User: The target is the Holliday junction resolvase RusA from Brevibacterium.

Target sequence: MTQAAPASVSTIVVDVPDNEWISANSRLHWRPERQRKIALRNRGLFLARQTRLAIPTPCRLVVEVGLRTHGRADPDNCAPTVKCLIDGMVQARALVDDSSDHIVSTTYERGPRVTEQGWRRITLKFIHEHVPE

Starting minibinder: MEKRYHPTIIFKDEETGVIYARPGKDSSNDLKKLKRQIKRAKKQAKKLGFDPDKFMIVFVPIN

This is the structural model for those sequences.
Amino acid sequence: MTQAAPASVSTIVVDVPDNEWISANSRLHWRPERQRKIALRNRGLFLARQTRLAIPTPCRLVVEVGLRTHGRADPDNCAPTVKCLIDGMVQARALVDDSSDHIVSTTYERGPRVTEQGWRRITLKFIHEHVPE
Amino acid sequence: MEKRYHPTIIFKDEETGVIYARPGKDSSNDLKKLKRQIKRAKKQAKKLGFDPDKFMIVFVPIN
């Protein structure tokens, strides 16, 4: 009898201040961009350490992006912001590595709109399918 | 350059396992001010019926 493998999902929701956001479309000066990268990486690092986050790999990543405006912004424009958060999680050893051997695919989706001024929301869903013994 | 910190609320929902992280809007280089903000946030959370032991406020360095 064959059963679908169960999946475990590690879900991390990060509210990101507007002044730390890095869009693939933006033309930030290198100094503000560097400052945003440091803040985002350290946020990923500290949230992972404080919660003892452990993400089984290999996994798939689904990123849900919550913005205040609907606009034409593609969800994958948040990829630089997400990269910094994940780099921090790797530094914390919550994730072995973010290479394609460990995060085998990444999907960007639009999430619920954020109604509160000053923040955008990144929801990371790491999906690991258990292999039956 | 003087170290600056962004106080960040972190908690894990025990029922769902979801981790939530929310920074405050402002950063500071004054750790005494940051510690006072933590005390105030915990007092307000308790007034609203939230358990102050279910979340942490962490000083995340931003530079």

Expert: All structures and binding effects here come from computation rather than experiment.

User: What happens with K to S at position 25? This binder loop lysine touches target W119 and hydrogen-bonds to the Q117 backbone.

Expert: The change is predicted to be harmless but brings no gain, so the parent, the best design so far, stays. Serine makes no lasting target contact, suggesting the lysine's contacts are dispensable.

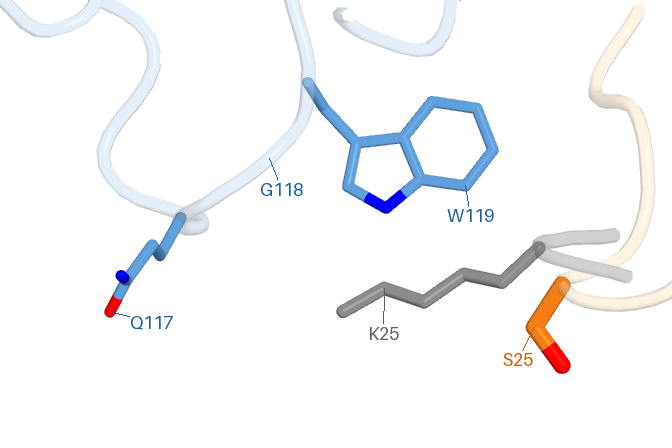
K to S at position 25 near target Q117 and W119, with the old side chain gray, the new one orange and target residues blue. The close-ups each come from a single predicted structure, whose polar contacts are dashed; some don't hold up in repeat predictions, and the text doesn't count them.

User: What about I to V at position 10 with N to Y at position 63? I10 rests against target L47 and Q50, while N63 grazes target I38.

Expert: This variant scores below the parent and is dropped. Y63 remains peripheral, and V10 only brushes target L47 and T51. Looser packing by the shorter valine may be responsible, though neither change is isolated.

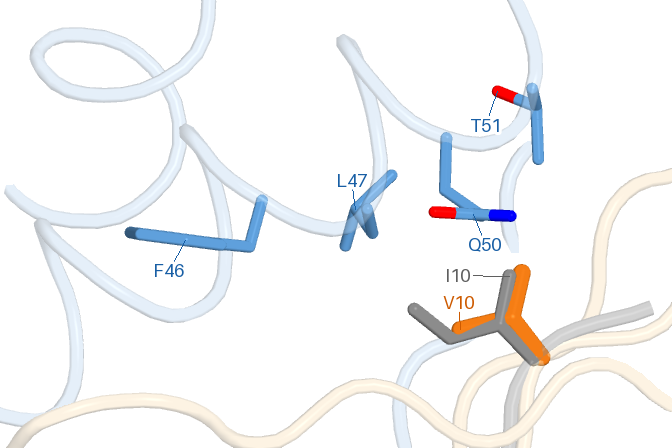
I to V at position 10, with target L47, Q50 and T51.

User: And Y to K at position 20 with V to D at position 60? The tyrosine touches target V13, and the valine meets target N42, R43 and F46.

Expert: The predicted effect is strongly negative. K20 still reaches V13, while D60 trades valine's packing for a salt bridge to R43. That may be a poor exchange, but losing the tyrosine could also matter.

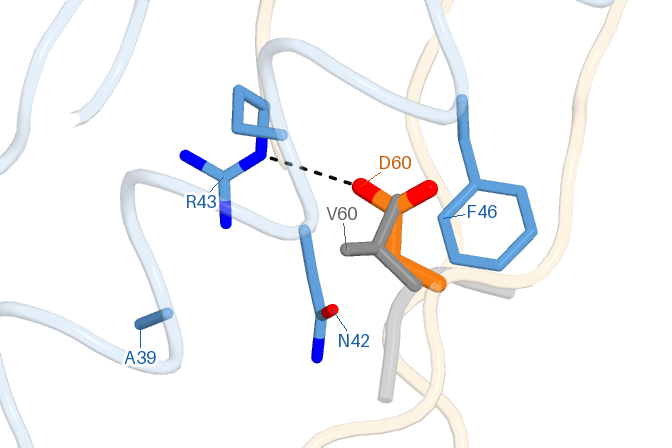
V to D at position 60, with target N42, R43 and F46.

User: How about A to V at position 21 with I to L at position 62? A21 pairs with the target backbone at V13 and D15 and touches L47. I62 contacts target A39.

Expert: The variant scores level with the parent, which stays. V21 adds contacts with target V14 and R43, while L62 only skims the surface, so a gain and a loss may cancel.

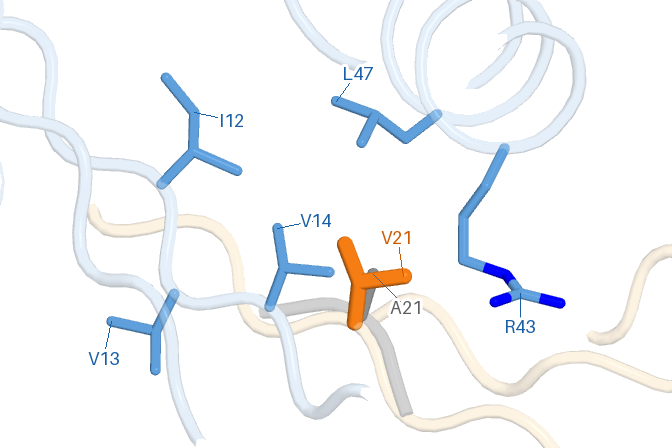
A to V at position 21, with target V14, R43 and L47.

User: What does R to V at position 22 do? This strand arginine forms salt bridges with target D15 and E116 and leans on W119.

Expert: It is predicted to be helpful, and the variant becomes the parent. Valine hardly reaches D15, so its own contacts don't explain the gain. Binder H6 and T8 pick up contacts with target R43, perhaps reflecting a shifted fit.

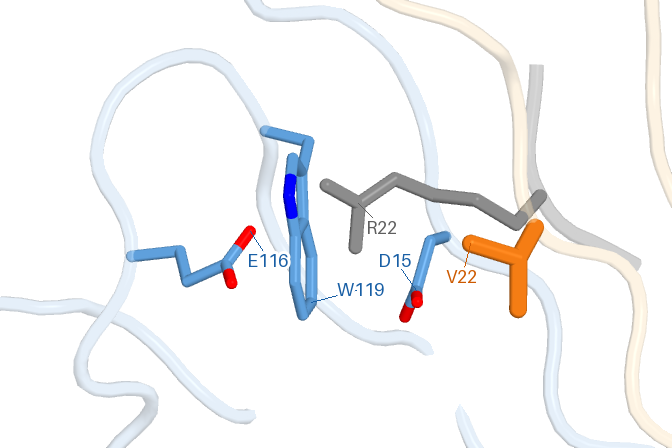
R to V at position 22, with target D15, E116 and W119.

User: What about P to Y at position 23 with F to Y at position 59? P23 lies against target D15 and P17, and F59 grazes target F46.

Expert: The pair scores below the parent. Y23 adds contacts with target V16 and W119, Y59 has no stable partner, and binder P61 loses its packing against target N42. These contacts don't clearly explain the decline.

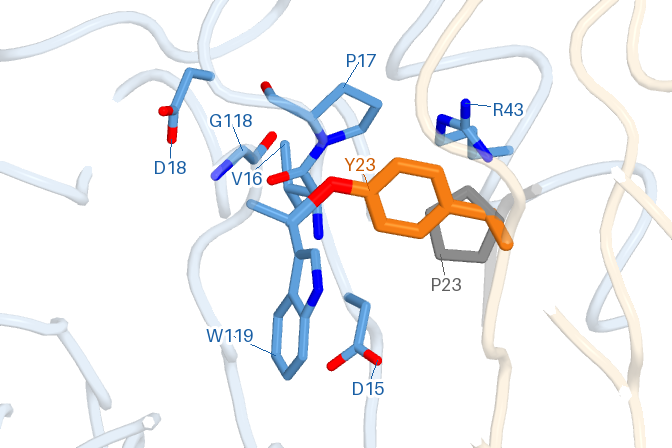
P to Y at position 23, with target D15, V16, P17 and W119.

User: And H to R at position 6 with P to V at position 7? H6 touches target P17 and hydrogen-bonds to R43, while P7 has no lasting target contact.

Expert: The predicted effect is positive, and both changes carry forward. R6 forms a salt bridge with target E20 and a hydrogen bond with N19, although it sits near the like-charged R43. V7 makes no stable contact, but valine generally suits a strand better than proline, so either change could contribute.

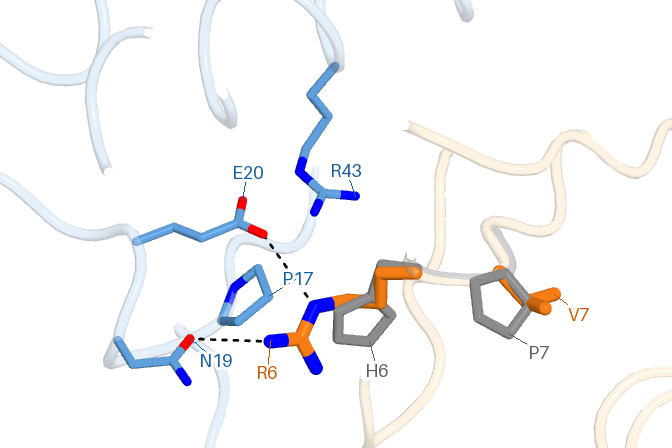
H to R at position 6 and P to V at position 7, with target P17, N19, E20 and R43.

User: What about R to H at position 6 with P to F at position 23? The arginine engages target P17, N19 and E20, and the proline touches target D15 and P17.

Expert: Together they are predicted to be harmful, and neither is kept. F23 reaches target V14, V16 and L85, but H6 replaces the E20 salt bridge with a hydrogen bond, and binder M56, P61 and I62 lose packing. Those losses may outweigh the ring's contacts.

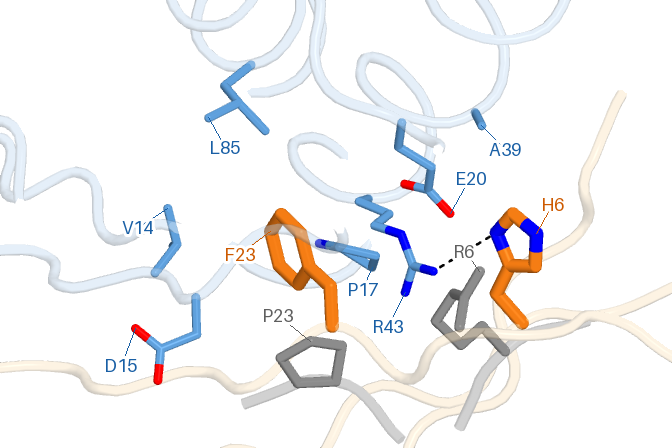
P to F at position 23 and R to H at position 6, with target V14, E20, R43 and L85.

User: How does V to E at position 60 fare? In this parent, the valine touches target N42 and R43.

Expert: The predicted effect is neutral, so valine stays. E60 forms a salt bridge with R43 and lies against it and target F46. Its longer chain may preserve packing that aspartate cannot.

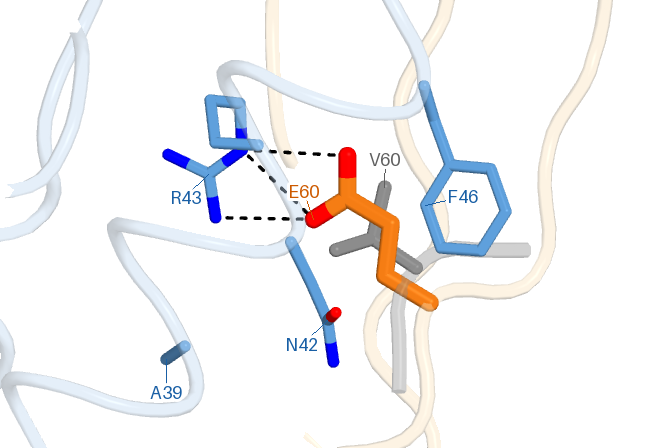
V to E at position 60, with target N42, R43 and F46.

User: And I to N at position 19? I19 pairs with the target backbone at T11 and V13 and touches I12 and T51.

Expert: It scores about the same as the parent and is not adopted. Asparagine retains the V13 backbone bond and the T51 contact, which apparently suffice.

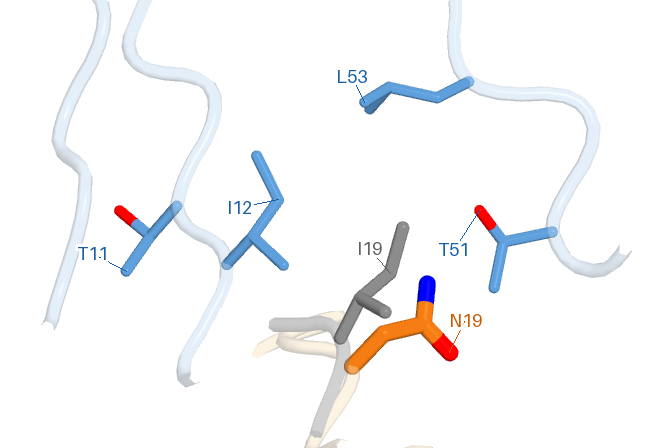
I to N at position 19, with target T11, I12 and T51.

User: What about I to M at position 19, starting from those same contacts?

Expert: This is predicted to be harmless, and isoleucine remains. Methionine reproduces the isoleucine's contacts. Backbone pairing probably matters more here than the particular side chain.

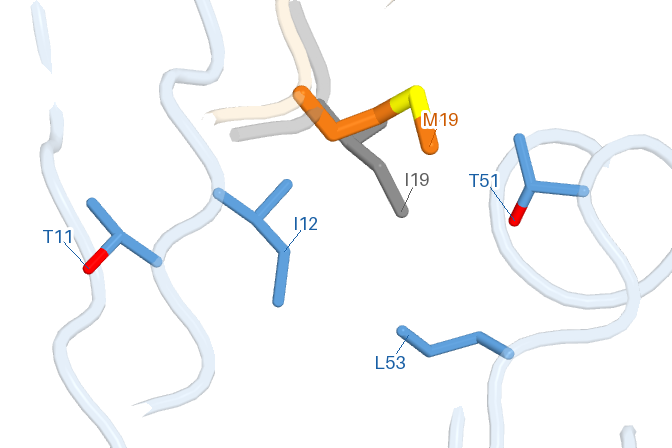
I to M at position 19, with target T11, I12 and T51.

User: How about K to D at position 25 with I to T at position 62? K25 now has no stable target contact, and I62 touches target A39.

Expert: The variant scores alongside the parent, which stays. D25 remains free of the target and T62 still meets A39, suggesting both loop positions are tolerant.

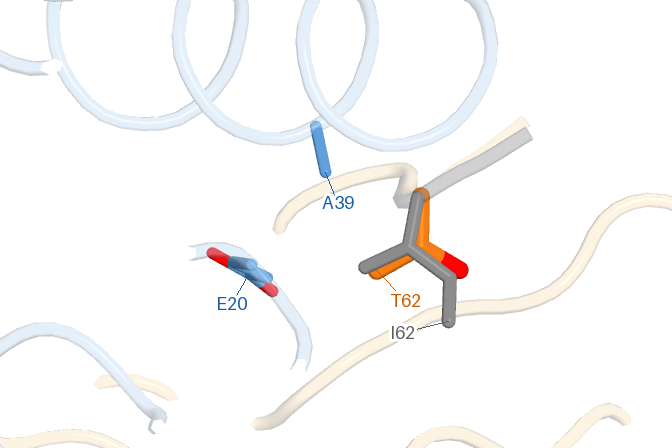
I to T at position 62, with target E20 and A39.

User: What about V to R at position 22 with P to F at position 23? The valine grazes target D15, and the proline touches target D15 and P17.

Expert: This variant scores above the parent and replaces it. R22 regains its salt bridges to target D15 and E116. F23 settles among target V14, V16, P17, R43 and L85, with backbone hydrogen bonds to D15 and W119. Covering this largely hydrophobic patch plausibly helps, but context seems important: R22 trails valine in the starting design, and F23 loses when combined with H6 and V22.

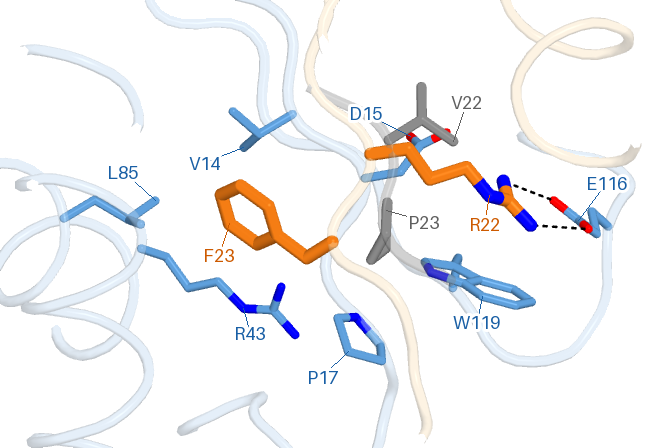
P to F at position 23 and V to R at position 22, with target V14, D15, L85 and E116.

User: And Y to I at position 20 with V to W at position 60? Y20 touches target V13 and hydrogen-bonds to D15, while V60 meets target N42, R43 and F46.

Expert: The pair scores far below the parent. I20 keeps only V13, and W60 only F46. The lost hydrogen bond, tryptophan's bulk or both could be responsible.

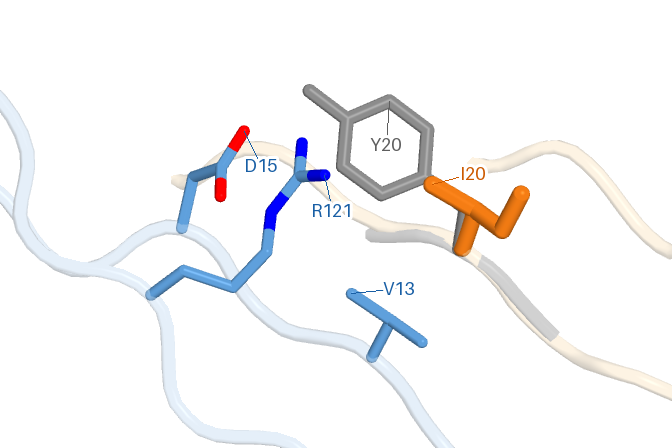
Y to I at position 20, with target V13, D15 and R121.

User: What does F to E at position 23 do? The ring sits among target V14, V16, P17, R43 and L85.

Expert: It is predicted to be very harmful. Glutamate forms a salt bridge with R43 but loses V14, V16 and L85 and approaches the target's negative E20. The charge pair probably cannot repay the lost hydrophobic packing.

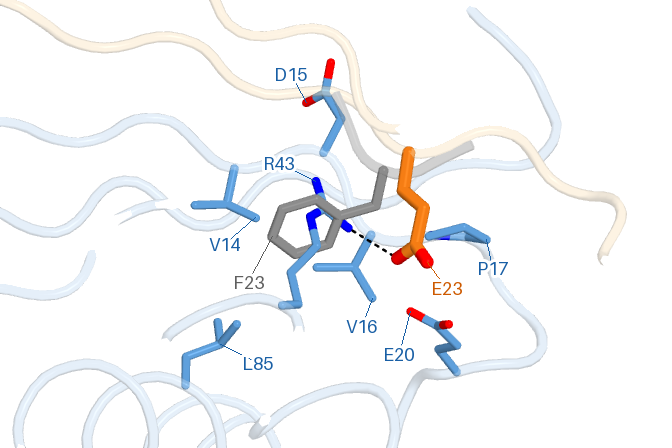
F to E at position 23, with target V14, V16, E20, R43 and L85.

User: What about G to A at position 24 with M to R at position 56? The glycine backbone hydrogen-bonds to target R43, and the methionine touches target Q50.

Expert: The predicted effect is neutral, so the parent stands. Both contacts survive, and R56 adds a hydrogen bond to the Q50 backbone without evident benefit.

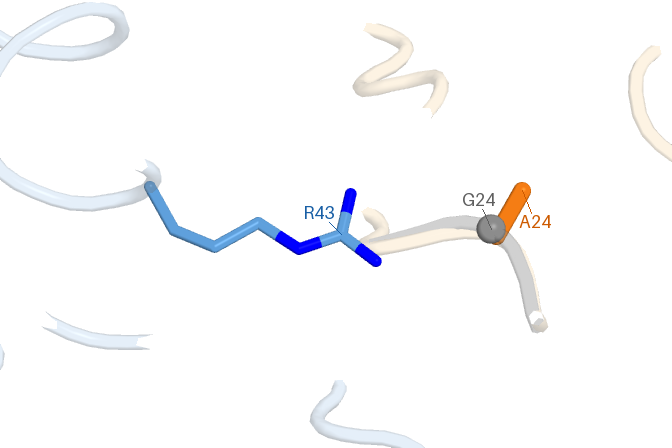
G to A at position 24, with target R43.

User: Which design is best overall, and what does this target want?

Expert: The best carries H to R at position 6, P to V at position 7 and P to F at position 23, with the original R22 restored. In the predictions it scores far above the start, and its modelled interface is confident.

Final sequence: MEKRYRVTIIFKDEETGVIYARFGKDSSNDLKKLKRQIKRAKKQAKKLGFDPDKFMIVFVPIN

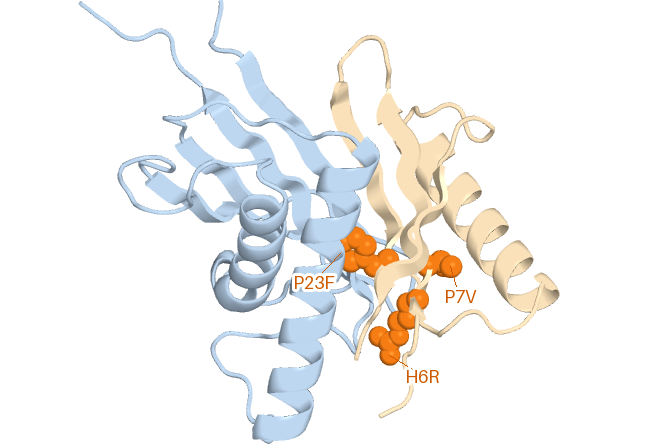
The final complex, with the target pale blue, the binder pale orange and side chains that differ from the start as orange spheres.

The predictions favor a binder strand at positions 19 to 23 that pairs with the target backbone from T11 to D15 and places phenylalanine at 23 against target V14, V16 and L85. That ring does best alongside V7 and arginines at 6 and 22, which face the target's acidic E20, D15 and E116. They also favor keeping Y20 beside target V13 and D15, and medium-sized hydrophobic side chains at 10 and 60 against the target helix spanning N42 to T51, although glutamate is tolerated at 60.

Binder positions 19, 21, 24, 25, 56 and 62 accept the replacements tried. The predictions argue against glutamate at 23, and against replacing Y20 while putting aspartate or tryptophan at 60. On this surface, a salt bridge to target R43 appears to be a poor substitute for hydrophobic packing.